Student: What chemical problem does this site pose?

Tutor: The target, a bacterial VapC family toxin from a type II toxin-antitoxin system, presents hydrophobic side chains on helices, interspersed with charged ones. A binder has to cover the former while accommodating the latter. All structures and binding effects here are computational predictions, not measurements.

Student: The target sequence is MPEIFVDTVAWIALVNTRDSLHEKAKEVFANLRRRNYQFVTTEFVFLEFANALSAPDFRAKAAIFIEGLRKSAEIEIIPASSELFRLGFELYKNRSDKEWSIVDCISFIVMEEMKISEAFTEDHHFEQAGFIKLL

The starting 65-residue minibinder is SDKEILKEFAREAKRVVREEGYEALFKLVEKYKEKYFPGRESIVYSALLAILVGFDPEEILKALQ

Predicted structure:
Amino acid sequence: MPEIFVDTVAWIALVNTRDSLHEKAKEVFANLRRRNYQFVTTEFVFLEFANALSAPDFRAKAAIFIEGLRKSAEIEIIPASSELFRLGFELYKNRSDKEWSIVDCISFIVMEEMKISEAFTEDHHFEQAGFIKLL
Amino acid sequence: SDKEILKEFAREAKRVVREEGYEALFKLVEKYKEKYFPGRESIVYSALLAILVGFDPEEILKALQ
Repeated sequence: MPEIFVDTVAWIALVNTRDSLHEKAKEVFANLRRRNYQFVTTEFVFLEFANALSAPDFRAKAAIFIEGLRKSAEIEIIPASSELFRLGFELYKNRSDKEWSIVDCISFIVMEEMKISEAFTEDHHFEQAGFIKLL
Repeated sequence: SDKEILKEFAREAKRVVREEGYEALFKLVEKYKEKYFPGRESIVYSALLAILVGFDPEEILKALQ
């Protein structure tokens, strides 16, 4: 089963129908589902997603979307852990030449450990880290 | 069939959101899990994701396959 890592920007583009990337994200998501991909993400990405969608008028949709992600068989959510934070933070600290957020660094650790080469994101940082960007 | 049930779920979900808001979807999801997909609840959540992303009922079935 092929795997793709899903970044915060892709989740936002999918759930927010007025996002400038919404239609492209729908096309990518539908294509990947038809090809039987497993979607991998992290609880750190969820934190970032939920924080971005904190406004009262979007909160209810964001909440039920997260519930759906947590309960779907095609979505794998890597739990937050002190070990993942430590590993991501070491990468963050050691690559002071990059603009990678700590959440990016944690995502890169997960992708390397799981041997995932593709990322559902428009963030060029994933390409800089050697991954294939699909958004 | 599962396909017919999921089409109806999608139609009801869109109506519920339009008339009652996203909070009301939690109850609808529980109904379909318990009544139609006991032990297979992931199917309902996969359909829910497609609905929330904005797929039409016919597109939802394609997205689930």

What does tryptophan in place of the binder's Phe26 do?

Tutor: Phe26, on the second helix, lies against the target's Ile64 and Glu67. Predicted affinity rises, and this mutant becomes the incumbent. Tryptophan keeps both contacts and adds the target's Ala63, while binder Tyr45 gains Glu67. The broader ring probably covers more of the target helix.

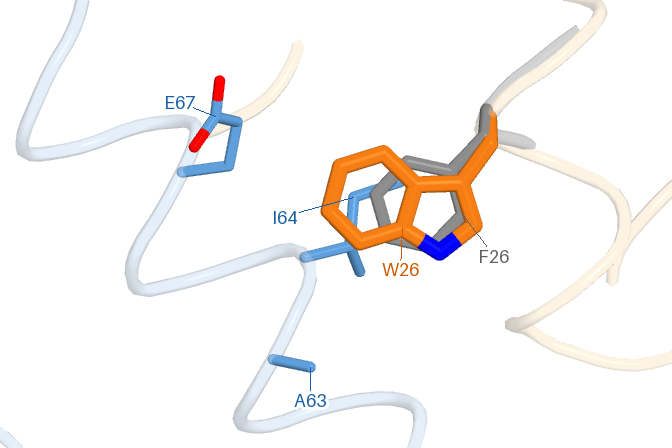
Tryptophan in place of Phe26 beside target Ala63, Ile64 and Glu67, with the old side chain gray, the new one orange and target residues blue. Each close-up shows one of several predicted models, with close polar atoms joined by dashes; the discussion ignores those that don't recur across predictions.

Student: And alanine in place of the binder's Gly54?

Tutor: This loop glycine makes a backbone hydrogen bond to the target's Lys26. Predicted affinity falls sharply. Alanine only grazes Lys26, and binder Ser42 and Tyr45 lose contacts. The loop may need a backbone shape that glycine adopts most easily.

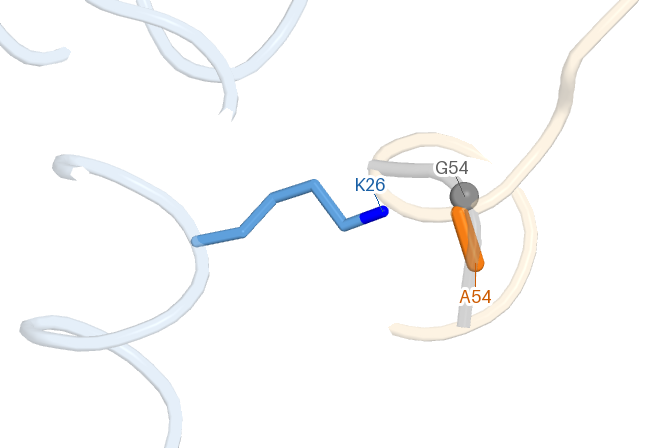
Alanine in place of Gly54, with target Lys26.

Student: What about threonine in place of Tyr45?

Tutor: Tyr45, on the binder's third helix, rests on the target's Glu67, Gly68 and Lys71. The mutant is far less likely to bind, by the model. Threonine trades Glu67 for Ser72, and binder Trp26, Ser42 and Leu49 each lose a contact, despite gains elsewhere. The ring probably covers the flat surface at Gly68 better.

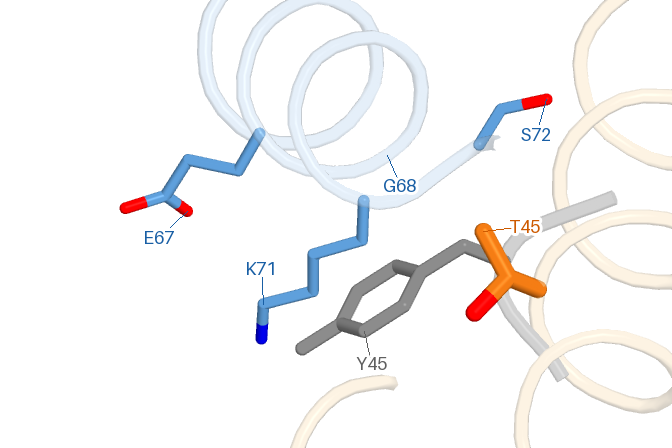
Threonine in place of Tyr45, with target Glu67, Gly68, Lys71 and Ser72.

Student: Aspartate in place of Tyr45?

Tutor: Replacing that ring over Glu67, Gly68 and Lys71 again has a strongly negative predicted effect. Aspartate touches only the target's Lys71, without a salt bridge. Both short replacements seem to lack the necessary reach.

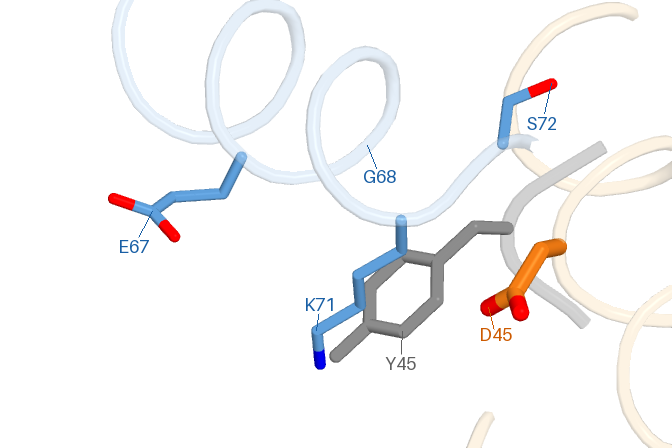
Aspartate in place of Tyr45, with target Glu67, Gly68, Lys71 and Ser72.

Student: How does aspartate in place of Ser46 fare?

Tutor: In the incumbent, this third-helix serine only brushes the target's Arg33, Ser72 and Glu74. Predicted affinity is about unchanged, so serine stays. Aspartate hydrogen-bonds to Ser72 but brings negative charge near Glu74, and the two effects may cancel.

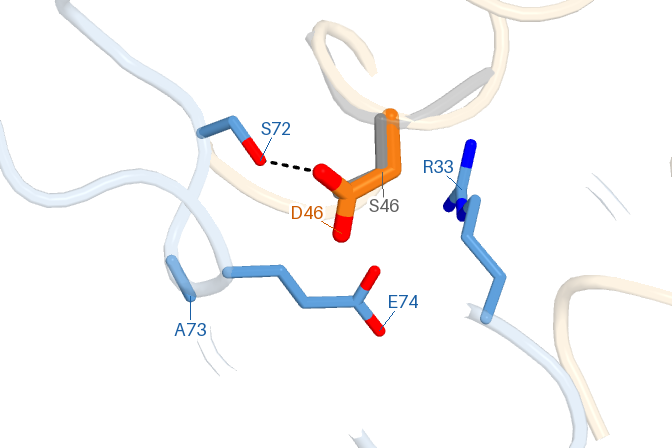
Aspartate in place of Ser46, with target Arg33, Ser72, Ala73 and Glu74.

Student: Leucine in place of Ala50?

Tutor: Ala50, a turn further along the binder's helix, scarcely reaches the target's Arg33. Predicted affinity increases, and the new incumbent carries both Trp26 and Leu50. Leucine meets the target's Phe29, probably burying hydrophobic surface that alanine leaves open.

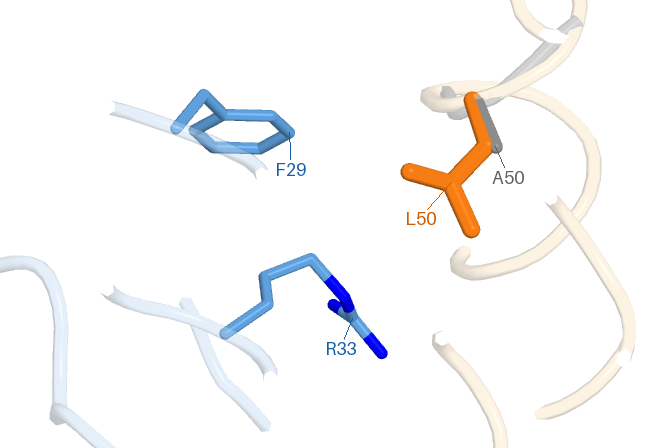
Leucine in place of Ala50, with target Phe29 and Arg33.

Student: What happens with methionine in place of the binder's Leu64?

Tutor: Leu64, on the fourth helix, has only marginal contact with the target's Arg33. The predicted effect is neutral, and leucine remains. Methionine is just as peripheral, though binder Ala63 loses its backbone hydrogen bond to Arg33.

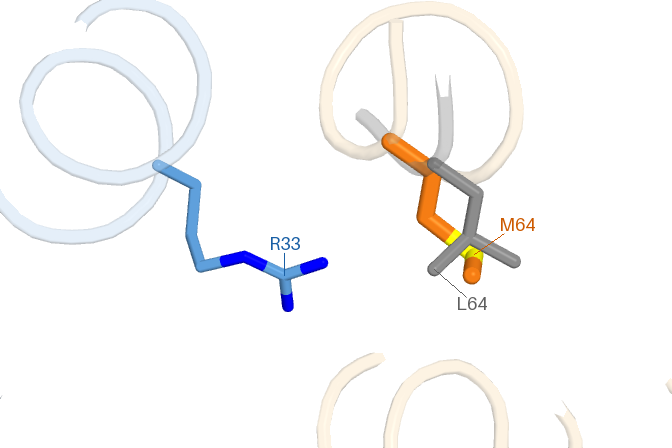
Methionine in place of Leu64, with target Arg33.

Student: And glutamine in place of Phe55?

Tutor: This binder loop residue leans on the target's Lys26 and Ala30. Predicted affinity decreases. Glutamine keeps Lys26 and hydrogen-bonds to its backbone, but lets go of Ala30, and binder Ser46 and Ala63 lose hydrogen bonds. Nonpolar cover seems more useful here than the new bond.

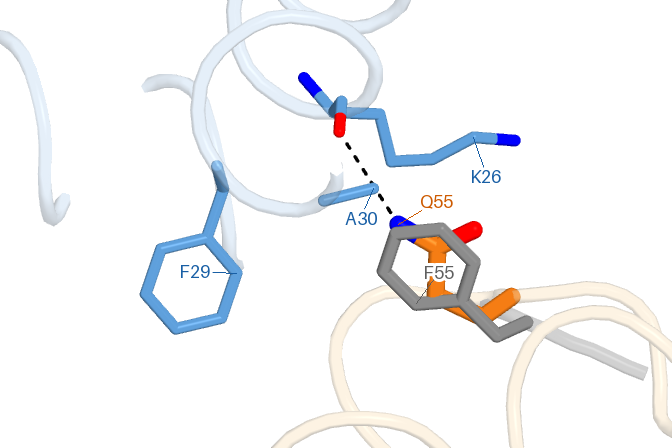
Glutamine in place of Phe55, with target Lys26, Phe29 and Ala30.

Student: Phenylalanine in place of Leu25?

Tutor: Leu25, on the binder's second helix, sits against the target's Ile64. Predicted affinity falls steeply. The ring still touches Ile64, but binder Tyr22 and Glu23 leave the target's Ala60, and Tyr22 also leaves Lys61. New contacts form elsewhere, suggesting that the bulk shifts the helix.

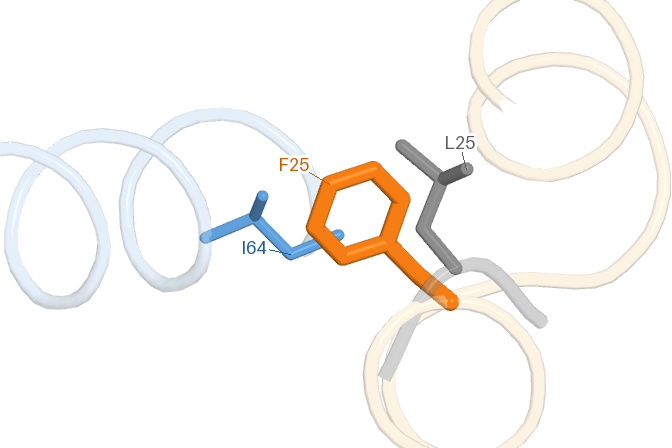
Phenylalanine in place of Leu25, with target Ile64.

Student: What of isoleucine in place of Glu23?

Tutor: Glu23, on the same binder helix, touches the target's Ala60. The mutant is about as likely to bind, by the model, and is not kept. Isoleucine makes the same contact, so the charge appears unimportant.

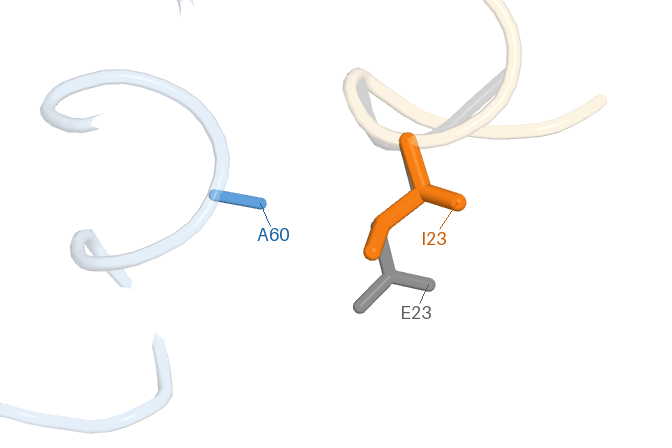
Isoleucine in place of Glu23, with target Ala60.

Student: Isoleucine in place of Phe55?

Tutor: The incumbent's ring covers the target's Lys26 and Ala30. Predicted affinity holds roughly steady, so phenylalanine stays. Isoleucine keeps both contacts, and binder Ile60 reaches the target's Ala30 and Arg33, while binder Gly54 and Ala63 lose backbone hydrogen bonds. Taken with glutamine, this suggests that being hydrophobic matters more than being aromatic.

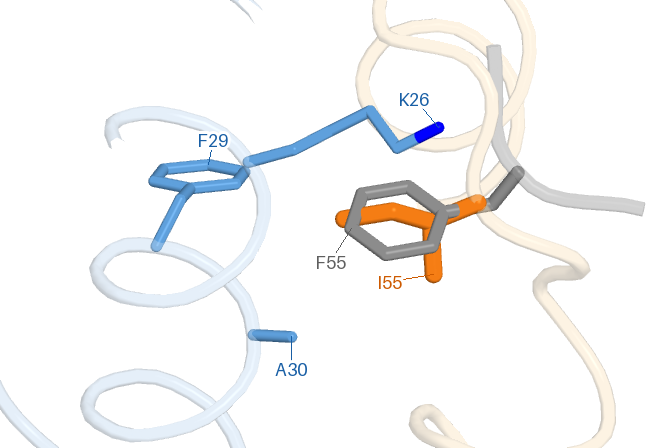
Isoleucine in place of Phe55, with target Lys26, Phe29 and Ala30.

Student: How about threonine in place of Leu49?

Tutor: Leu49, on the binder's third helix, nestles among the target's Phe65, Gly68, Leu69 and Ile75. The predicted effect is negligible, and the incumbent stands. Threonine retains only Gly68 and Leu69. Binder Val53 picks up Phe65, but the contacts don't fully explain this tolerance.

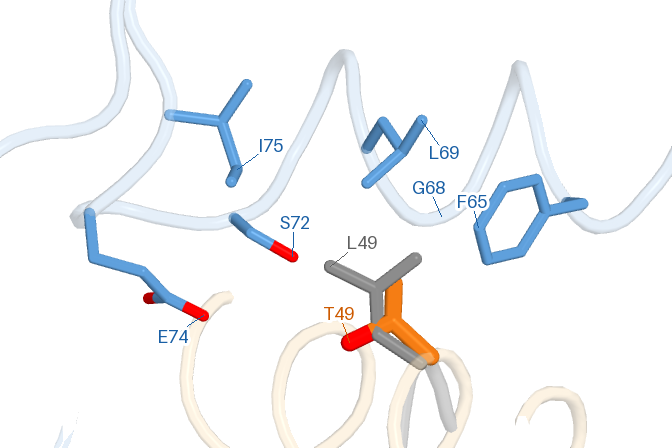
Threonine in place of Leu49, with target Phe65, Gly68, Leu69, Ser72, Glu74 and Ile75.

Student: Isoleucine in place of Leu25?

Tutor: Leucine's partner is again the target's Ile64. This mutant is less likely to bind, by the model. Isoleucine keeps that contact, but binder Tyr45 and Ser46 lose backbone hydrogen bonds to the target's Ser72, despite gains elsewhere. Branching next to the backbone may alter how the helices sit.

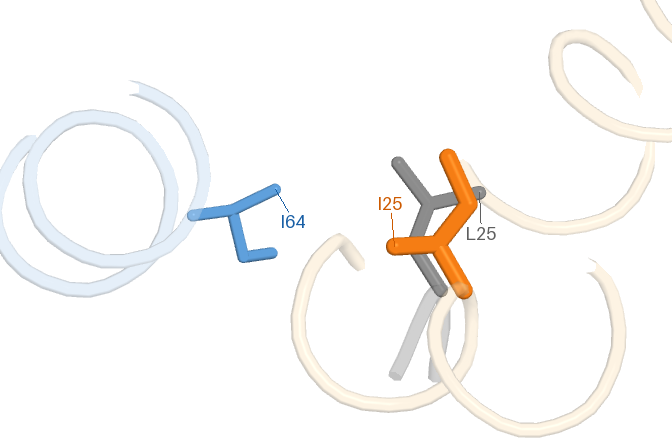
Isoleucine in place of Leu25, with target Ile64.

Student: And leucine in place of the binder's Val29?

Tutor: Val29, on the second helix, just skims the target's Ile64. Predicted affinity hardly moves, and valine stays. Leucine finds no lasting target contact, so this position probably contributes little directly.

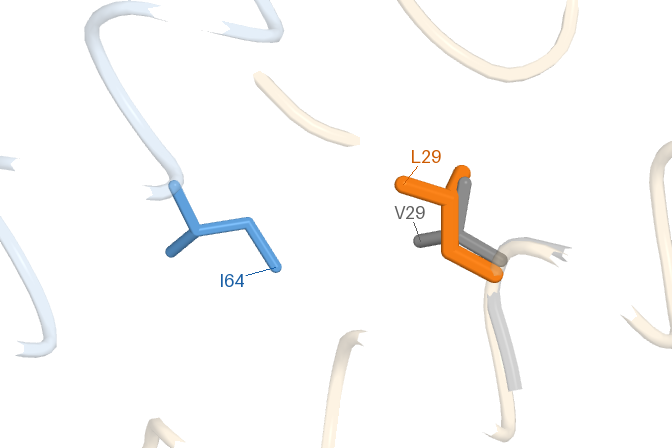
Leucine in place of Val29, with target Ile64.

Student: What does arginine in place of Leu25 do?

Tutor: It replaces a purely hydrophobic contact with the target's Ile64. The predicted effect is strongly negative. Arginine still touches Ile64 and forms a salt bridge with the target's Glu67, but binder Glu23, Trp26 and Tyr45 each lose a contact. The ion pair apparently cannot make up for the disturbed packing.

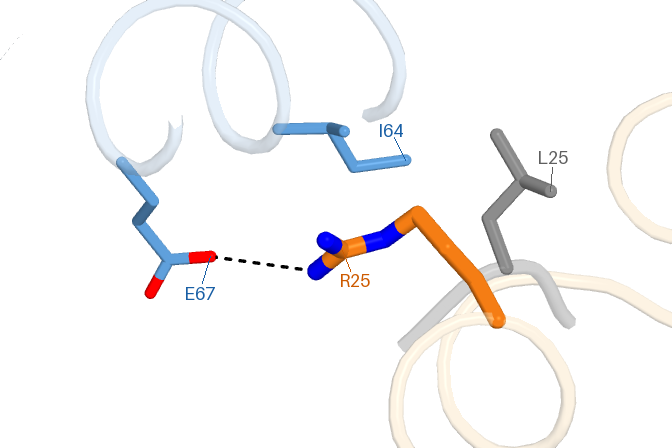
Arginine in place of Leu25, with target Ile64 and Glu67.

Student: Valine in place of Leu25?

Tutor: This shortens the side chain facing the target's Ile64. Predicted affinity decreases. Valine maintains the contact, but binder Trp26 loses the target's Ala63, and Tyr45 loses Glu67 and Gly68. Every replacement here reaches Ile64, so leucine's advantage probably lies in a shape that seats its neighbors well.

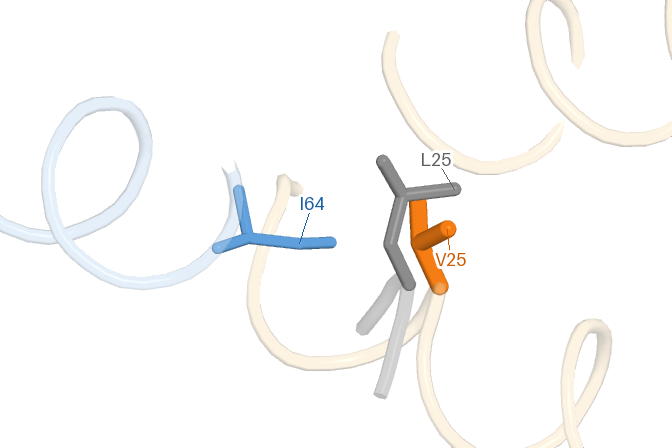
Valine in place of Leu25, with target Ile64.

Student: What about phenylalanine in place of Leu50?

Tutor: The binder's Leu50 rests against the target's Phe29. Predicted affinity stays about level, and leucine is retained. Phenylalanine touches the target's Arg33 as well as Phe29, but binder Ser46 and Ala63 lose backbone hydrogen bonds. Reaching Phe29 seems to be enough.

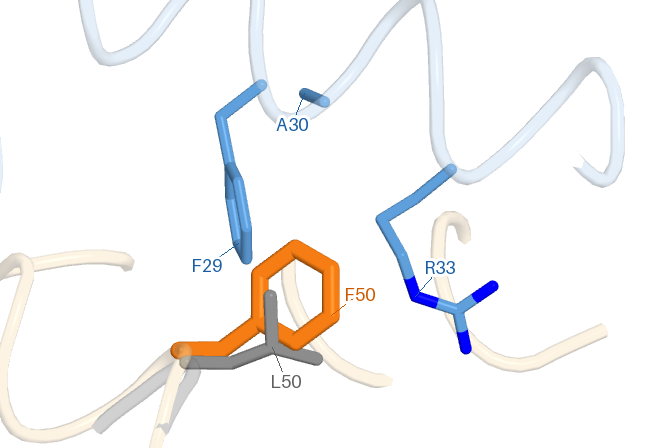
Phenylalanine in place of Leu50, with target Phe29, Ala30 and Arg33.

Student: And leucine in place of Val53?

Tutor: Val53, on the binder's third helix, fits against the target's Leu14 and Lys26, with a backbone hydrogen bond to His22. The mutant is much less likely to bind, by the model. Leucine keeps Leu14 and His22 and swaps Lys26 for Phe29 and Phe65, while binder Tyr45 and Ser46 lose their bonds to the target's Ser72. The longer side chain may lever the helix out of position.

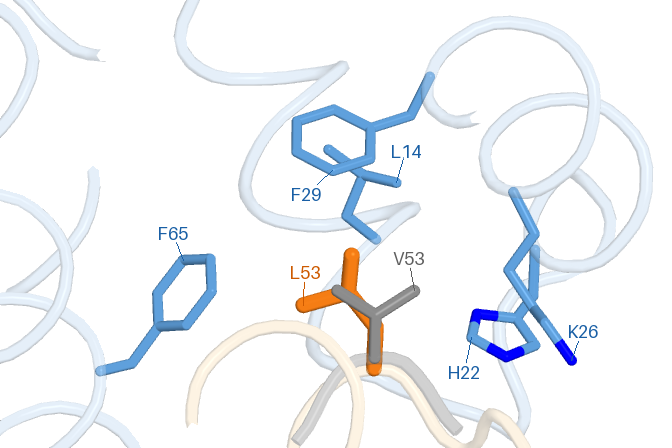
Leucine in place of Val53, with target Leu14, His22, Lys26, Phe29 and Phe65.

Student: Which design is best overall?

Tutor: The one with tryptophan in place of Phe26 and leucine in place of Ala50. Its predicted affinity is far above the starting design's, and its interface is modelled with confidence.

Its sequence is SDKEILKEFAREAKRVVREEGYEALWKLVEKYKEKYFPGRESIVYSALLLILVGFDPEEILKALQ

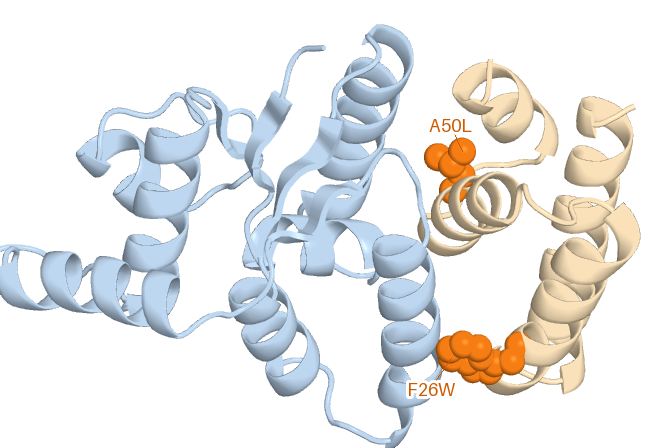
The whole final complex, with the target pale blue, the binder pale orange and the side chains that differ from the start as orange spheres.

Student: So what does this target want from a binder?

Tutor: The predictions favor broad aromatic side chains along the target helix from Ala63 to Lys71: tryptophan at binder position 26 and tyrosine at 45. They favor leucine at 25 against the target's Ile64, which binder Leu48 and Leu52 also cover, though those two are untested. Position 50 suits a hydrophobic residue long enough to reach the target's Phe29. Compact valine at 53 and glycine at 54 supply backbone hydrogen bonds to the target's His22 and Lys26, and 55 suits phenylalanine or isoleucine. Binder positions 23, 29, 46, 49 and 64 tolerate the one substitution tried at each.

The predictions argue against shortening Tyr45, reshaping Leu25, enlarging Val53 or Gly54, and giving up hydrophobic packing at 25 or 55 for a salt bridge or hydrogen bond.